# Tuning an antibody against a bacterial transcriptional repressor

The target was a bacterial transcriptional repressor. Its site spanned a helical surface, neighbouring strands and loops, with many charged side chains among a few aromatic and aliphatic ones.

Target sequence: MAATSAHRVSTGERINADAKPGRLQKALENRRVRLTRQRRAILQVMDSAERHLDAGAILDRAQKIDSRVHRVTVYRTIDLLKRYGLIDELDLLHLRGDQHYYESHGPRDHIHVACLRCGKVREFESSLFEQMKAQIERDCNLKITVTRTEIGGYCESCRK

Starting antibody Fv: VH: EVQLVESGPSLVKPSQTLSLTCSVTGDSITSGNWNWIRKFPGNKLEFMGYINRFGITFYKPSLKSRISITRDTSKNQYFLQLNSVTAEDTATYYCARSGIGNSGGGGEFHYWGQGTSVTVSS VL: DIQMTQTTSSLSASLGDGITISCRASQDVKDRLNWYQQKPDGTVKLLIYYAILQASGVPSRFSGSGSGTDYSLTISNLEQEDIATYFCQQDWRRPWTFGGGTKLEIK

In silico complex, binder last:
Amino acid sequence: MAATSAHRVSTGERINADAKPGRLQKALENRRVRLTRQRRAILQVMDSAERHLDAGAILDRAQKIDSRVHRVTVYRTIDLLKRYGLIDELDLLHLRGDQHYYESHGPRDHIHVACLRCGKVREFESSLFEQMKAQIERDCNLKITVTRTEIGGYCESCRK
Amino acid sequence: EVQLVESGPSLVKPSQTLSLTCSVTGDSITSGNWNWIRKFPGNKLEFMGYINRFGITFYKPSLKSRISITRDTSKNQYFLQLNSVTAEDTATYYCARSGIGNSGGGGEFHYWGQGTSVTVSS
Amino acid sequence: DIQMTQTTSSLSASLGDGITISCRASQDVKDRLNWYQQKPDGTVKLLIYYAILQASGVPSRFSGSGSGTDYSLTISNLEQEDIATYFCQQDWRRPWTFGGGTKLEIK
Repeated sequence: MAATSAHRVSTGERINADAKPGRLQKALENRRVRLTRQRRAILQVMDSAERHLDAGAILDRAQKIDSRVHRVTVYRTIDLLKRYGLIDELDLLHLRGDQHYYESHGPRDHIHVACLRCGKVREFESSLFEQMKAQIERDCNLKITVTRTEIGGYCESCRK
Repeated sequence: EVQLVESGPSLVKPSQTLSLTCSVTGDSITSGNWNWIRKFPGNKLEFMGYINRFGITFYKPSLKSRISITRDTSKNQYFLQLNSVTAEDTATYYCARSGIGNSGGGGEFHYWGQGTSVTVSS
Repeated sequence: DIQMTQTTSSLSASLGDGITISCRASQDVKDRLNWYQQKPDGTVKLLIYYAILQASGVPSRFSGSGSGTDYSLTISNLEQEDIATYFCQQDWRRPWTFGGGTKLEIK
């Protein structure tokens, strides 16, 4: 079944030891970084998720692929990816400064939508955002080289 | 290798503005986060604020009314202005780079300047 | 703001000994805990970040441990160059905050 529209949460991904290498794994291989089984599990999690997870979530999911993954391996992998510029560490909305997420440095723009109470984050994509960027380039005579769009609110369960 | 050097006056009178410059070599200030930290007499360290790779600032709330951090990317420098200083602003001031790579996140200070001592007195 | 507490303000040890410096956060900082060394000349360098990762060029005798609200820096096989003040710092929630420091002297 094809993935649903951008304003719905993506369906879960299967944990699969035979999964094809993702963008982060290929990028490290191109830089001749040796990939242990544990690091491959971490990269599989990061490549296949909604492109932003905190370190605890990365660890939990990676341990379902390979139970020998330890937090030190997660932090070393995050650190290596940050050093190569392959991921960003996000501090969403700067409103509370209390969660650190990691997102691959990809070509696609999307909007981060966060609940300010429970901290749940989802990604939202829209052709309207692409149209707005095109309008900005025309009307402001500006080439866009960086965007960051974060929207905070309260999810249904947190509005009560 | 990234190097940071603070410069500015060592003595400032009360009620005046303290202005410091951090000169950066070995990397562009359009990469990473660029911070000001001070150490008071008595060894208490205080994070004051930063300017990130996009030019967006964060200020410690208790300083927010008095602090400004700006940059000049053509000179690879960033600046601290602290208005309305008192003797309580006497400290050694450090510039520091936080985070690694172009990620923009993280508050671990990987590179520090040597520090510059500032005394506020009449 | 998150308070960081280093209850030991100074300690003395002999060359070759091991020591442990404690740091407590007023709330869970989710392993976002860093350690710095400030030498007597005022220079500062990062030793440990993410609670447990050694910074570049830091000798293996420096190690970090802990989680939640309780963290430690361990220095084994003390050397003369380890005379310094050691600070913990959290970067979980802005504004980032430091502990009060622990001064190490070597007899």

Every structure and binding outcome described here was computed, not measured. Residues are numbered sequentially along each chain, and antibody residues are marked heavy or light. Each design was made from the baseline, the best sequence up to that point, and compared with it.

## Design 1

Swapping I to V at heavy position 100 and W to R at light position 92 raised predicted affinity. The smaller valine still rested against target K82 and R83. The arginine gave up tryptophan's packing against target D98, Q99 and H100 but kept the backbone hydrogen bond to H100, suggesting that the large ring was dispensable. The contacts did not explain the gain. Both swaps entered the baseline.

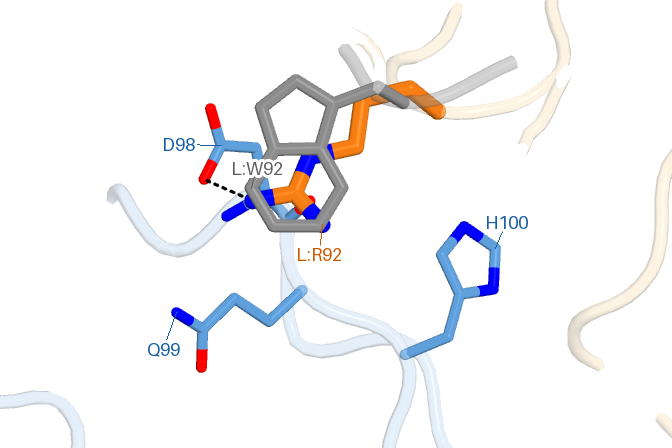
W to R at light position 92, with the old side chain gray, the new one orange, and target D98, Q99 and H100 blue. These views use one predicted model apiece and draw its polar contacts as dashes; the description keeps to bonds found in a majority of the models.

## Design 2

Two light-chain swaps, Y to T at position 49 and I to R at position 52, were predicted to weaken binding greatly. The framework tyrosine had hydrogen-bonded to target D79 and R83, while the isoleucine had lain against target R71, V72 and Y75. The variant could not be placed reliably. Threonine may have been too short, and arginine may have been repelled by target R71.

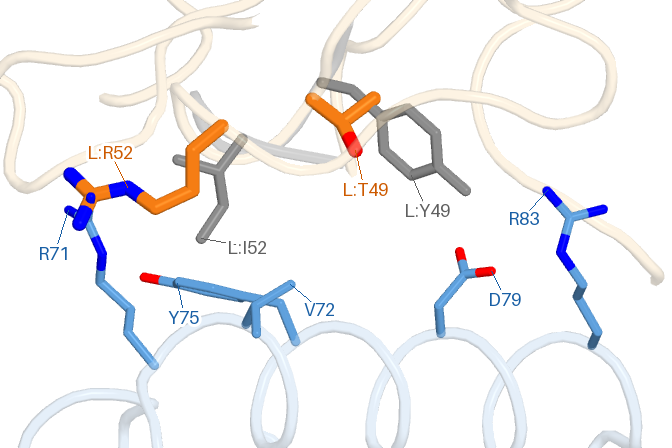
Light T49 and R52, overlaid on the baseline pose near target R71, V72, Y75, D79 and R83.

## Design 3

With I to L at heavy position 56 and I to F at light position 52, predicted affinity fell. Neither residue at heavy 56 touched the target steadily. Phenylalanine met target R71, V72 and Y75, as isoleucine had, and heavy R53 and F54 gained contacts with target E150. These contacts left the decline unexplained, although the bulkier ring may have fitted less well.

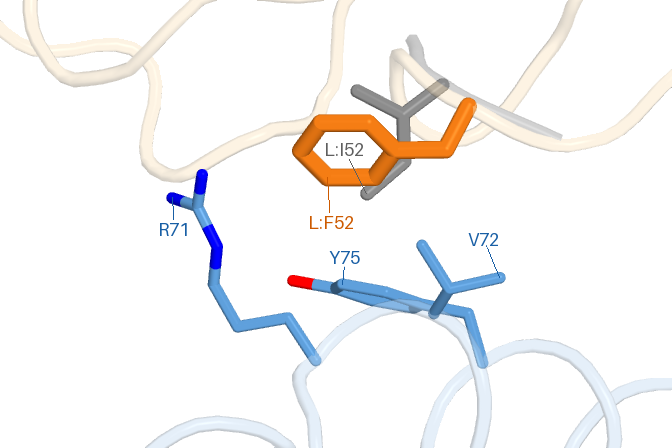
I to F at light position 52, beside target R71, V72 and Y75.

## Design 4

This design combined V to K at heavy position 100 with Y to E at light position 50, and predicted affinity was far lower. No dependable pose emerged. Lysine put a positive charge where valine had met target K82 and R83, a likely source of repulsion. Glutamate replaced a tyrosine that had leaned on target Y75 and hydrogen-bonded to target K82.

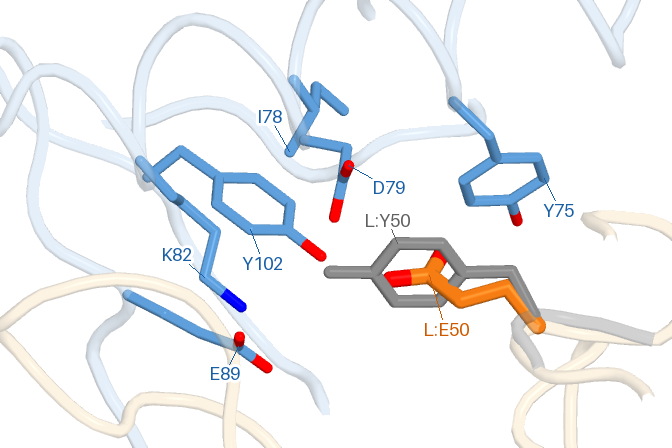
Y to E at light position 50, overlaid on the baseline pose near target Y75, D79, K82 and E89.

## Design 5

Changing D to A at light position 31 and Y to V at light position 49 was expected to reduce affinity sharply. Aspartate had formed a salt bridge with target R71 and a hydrogen bond with target Y75, and tyrosine had bonded to target D79 and R83. The new binding geometry was uncertain, but neither nonpolar replacement could supply such bonds.

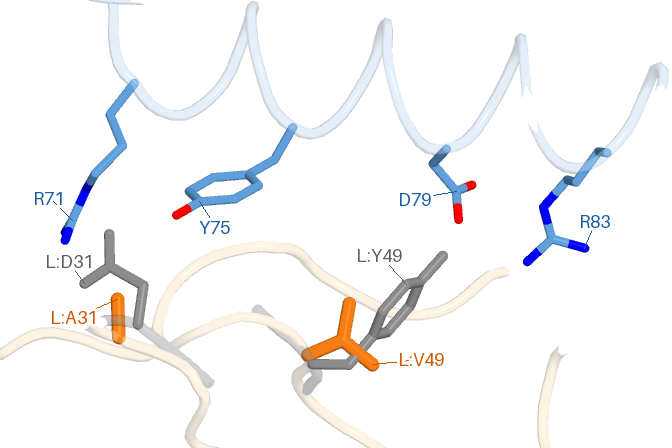
Light A31 and V49, overlaid on the baseline pose near target R71, Y75, D79 and R83.

## Design 6

The heavy chain received V to G at position 100 and S to G at position 103, with a negative predicted effect. Valine's packing against target K82 and R83 dwindled to a brush with K82, and serine's faint contacts vanished. Light Y49 also lost its bond to target R83. The glycines may have loosened an already glycine-rich CDR-H3.

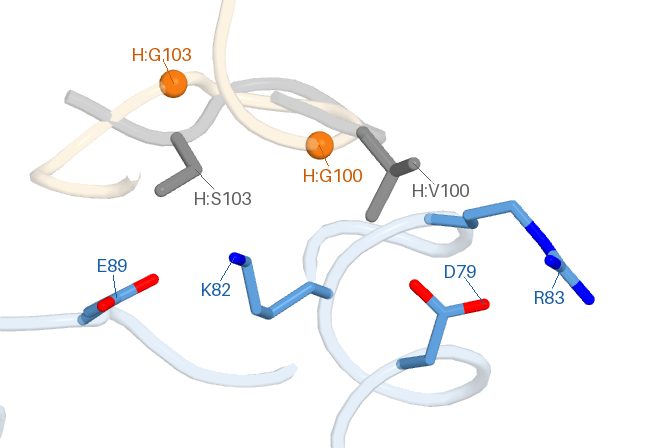
The glycine swaps at heavy positions 100 and 103, with target D79, K82, R83 and E89.

## Design 7

After swaps of F to W at heavy position 54 and D to L at light position 91, predicted affinity fell steeply. Phenylalanine had only grazed target V146 and R148, and aspartate had used its backbone to bond to target H100. Leucine might have distorted CDR-L3, but without a trustworthy pose the cause remained open.

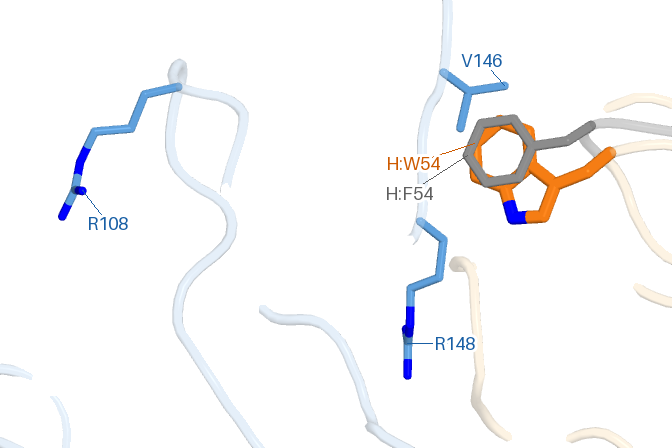
F to W at heavy position 54, with target R108, V146 and R148.

## Design 8

In the light chain, R to N at position 92 and R to F at position 94 were predicted to strengthen binding. Asparagine preserved the backbone bond to target H100. Phenylalanine traded a salt bridge with target D91 for packing against target H94.

Light W96 also settled against target H94, heavy F58 met target L93, and the backbone of heavy G106 bonded to target E89, although light Y50 lost its bond to target K82. Aromatic packing around this target loop plausibly outweighed the lost polar contacts. Both swaps were carried forward.

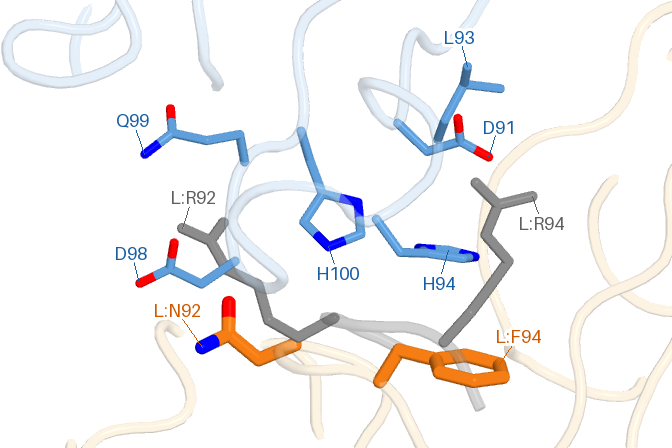
The swaps to light N92 and F94, with target D91, L93, H94 and H100.

## Design 9

Pairing G to N at heavy position 106 with N to K at light position 92 lowered predicted affinity. Heavy 106 exchanged its backbone bond to target E89 for a hydrogen bond to target K82. Lysine kept the bond to target H100 and added one to the backbone of target D98. Light Y50 regained its bond to target K82, while light L53 left target D79. The new bonds may not have repaid the loss of a loop shape suited to glycine.

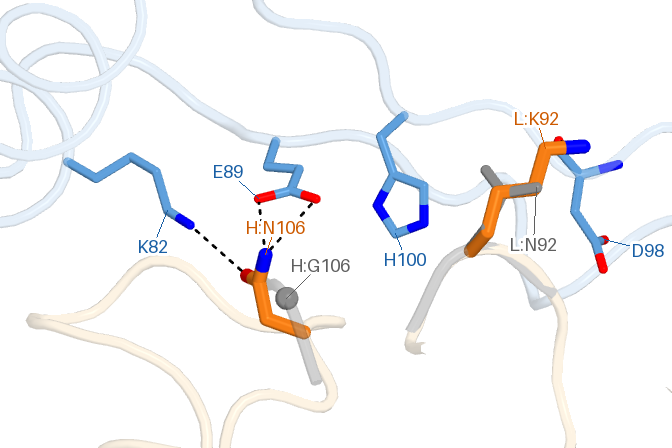
The swaps to heavy N106 and light K92, with target K82, E89, D98 and H100.

## Design 10

For H to W at heavy position 110 and W to A at light position 96, the predicted effect was negative. Either residue at heavy 110 merely skimmed target R83. Alanine lost tryptophan's contact with target H94, a plausible cause, though light Y49 also lost its bond to target R83 and light L53 its contact with target D79.

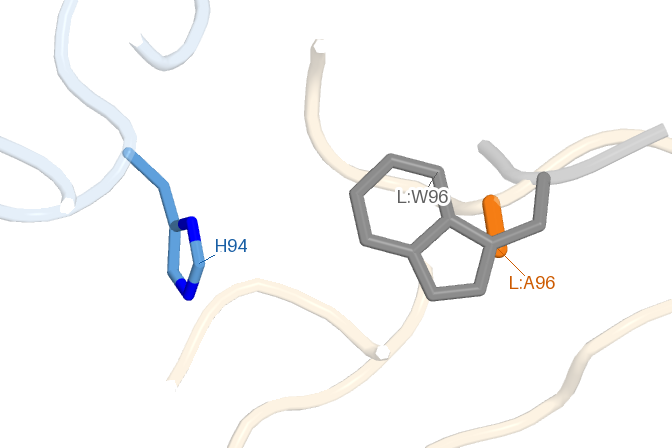
W to A at light position 96, beside target H94.

## Design 11

Swaps of Y to N at light position 50 and R to V at light position 93 were expected to reduce affinity. The positions still touched target Y75 and G97, respectively, but light L53 slipped away from target D79. A small amide may have partnered target Y75 less well than a ring did.

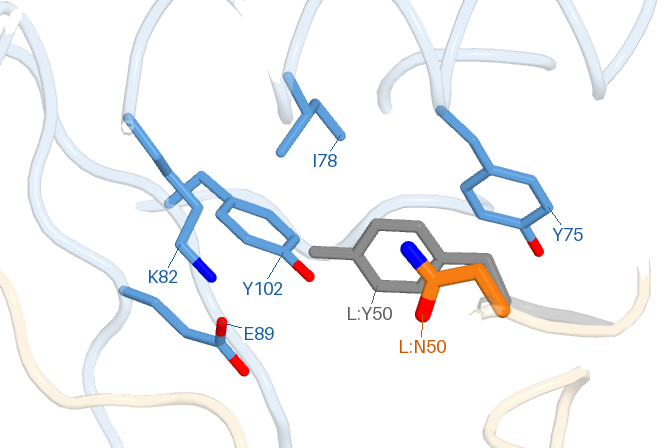
Y to N at light position 50, near target Y75, K82 and E89.

## Design 12

With Y to H at light position 50 and I to V at light position 52, predicted affinity rose. Histidine kept a ring against target Y75, and valine retained target V72 and Y75 while releasing R71. Light L53 lost contact with target D79, and heavy R53 no longer sat near the like-charged target R148. Reduced repulsion or an easier fit of smaller side chains may have helped. This design became the baseline.

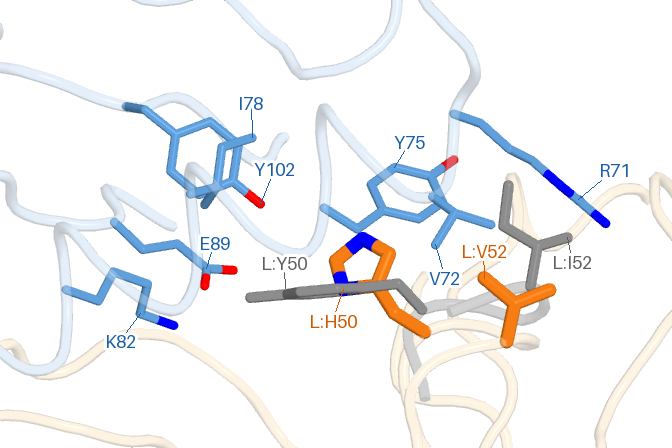
The swaps to light H50 and V52, near target R71, V72, Y75 and K82.

## Design 13

Changing Y to N at light position 49 and H back to Y at light position 50 was predicted to weaken binding. Either ring at light 50 met target Y75, but asparagine scarcely reached target D79 and lost the hydrogen bonds to it and to R83. Among other shifts, heavy R53 again approached target R148. As in designs 2 and 5, tyrosine's reach at light 49 seemed valuable.

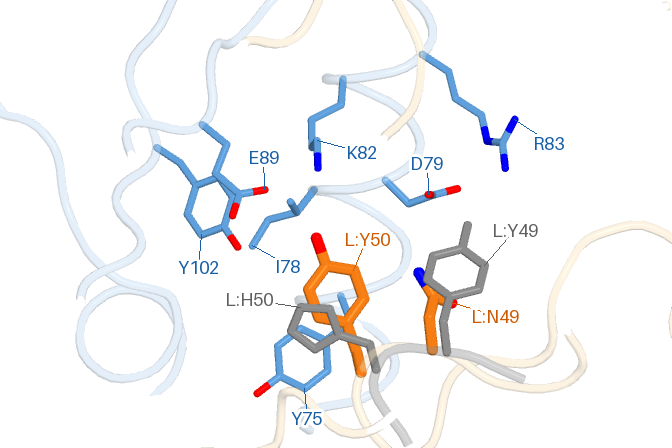
The swaps to light N49 and Y50, near target Y75, D79, K82 and R83.

## Design 14

The heavy chain took F to M at position 58 and V to Y at position 100, and predicted affinity was lower. Methionine touched target H94 but no longer L93. Tyrosine maintained packing with target K82 and R83 and hydrogen-bonded to R83, yet heavy G105 lost its backbone bond to target K82. Thinner packing or a displaced CDR-H3 could have been responsible.

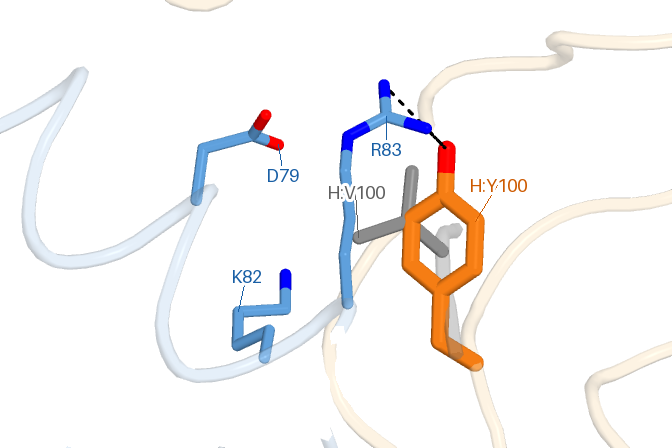
V to Y at heavy position 100, beside target D79, K82 and R83.

## Design 15

Combining S to G at heavy position 103 with H to Y at light position 50 had a strongly negative predicted effect. Serine had rested on target D88, which glycine only brushed. Tyrosine stayed against target Y75 and bonded to target K82, but heavy G105 lost its own bond to that lysine. Light V52 left target Y75, and heavy R53 neared target R148. The penalty may have reflected these combined shifts.

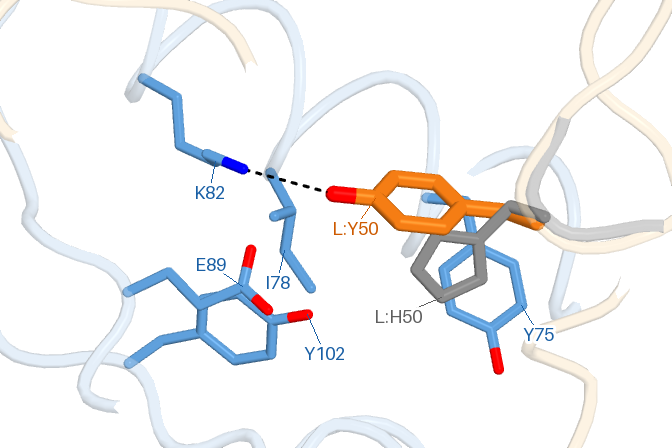
H to Y at light position 50, near target Y75, K82 and E89.

## What the predictions favored

Design 12 was the best overall, with far higher predicted affinity than the start and a moderately confident modelled interface. Its new residues were heavy V100 and light H50, V52, N92 and F94.

Final sequence: VH: EVQLVESGPSLVKPSQTLSLTCSVTGDSITSGNWNWIRKFPGNKLEFMGYINRFGITFYKPSLKSRISITRDTSKNQYFLQLNSVTAEDTATYYCARSGVGNSGGGGEFHYWGQGTSVTVSS VL: DIQMTQTTSSLSASLGDGITISCRASQDVKDRLNWYQQKPDGTVKLLIYHAVLQASGVPSRFSGSGSGTDYSLTISNLEQEDIATYFCQQDNRFPWTFGGGTKLEIK

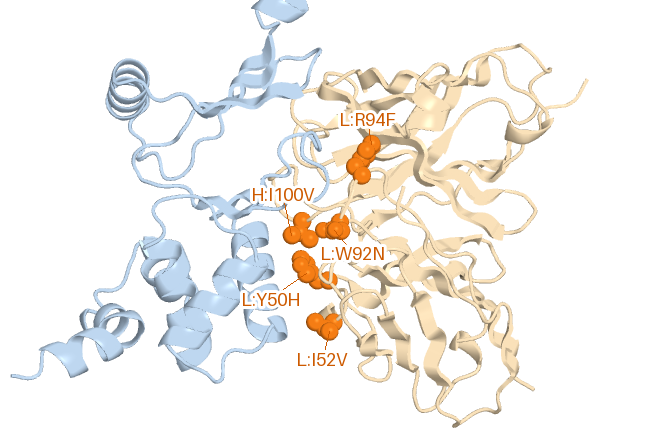
The final complex, with the target pale blue, the antibody pale orange and the changed side chains as orange spheres.

Because swaps came in pairs, preferences at single positions remained inferences. Along the target's helical surface, the predictions favored an acid at light 31 for target R71, tyrosine at light 49 for target D79 and R83, and a compact ring at light 50 for target Y75. Small branched side chains suited light 52 and heavy 100.

Around target L93 and H94, they favored aromatics at heavy 58 and light 94 and 96. Light 91 and 92 held target H100 through their backbones, while light R32, never varied, paired with target E89. In CDR-H3, the favored arrangement kept heavy S103 against target D88 and the backbones of heavy G105 and G106 bonded to target K82 and E89.

The predictions argued against positive charges facing target R71, K82 or R83, large rings at light 52 or heavy 100, shorter residues at light 49, and extra glycines in CDR-H3.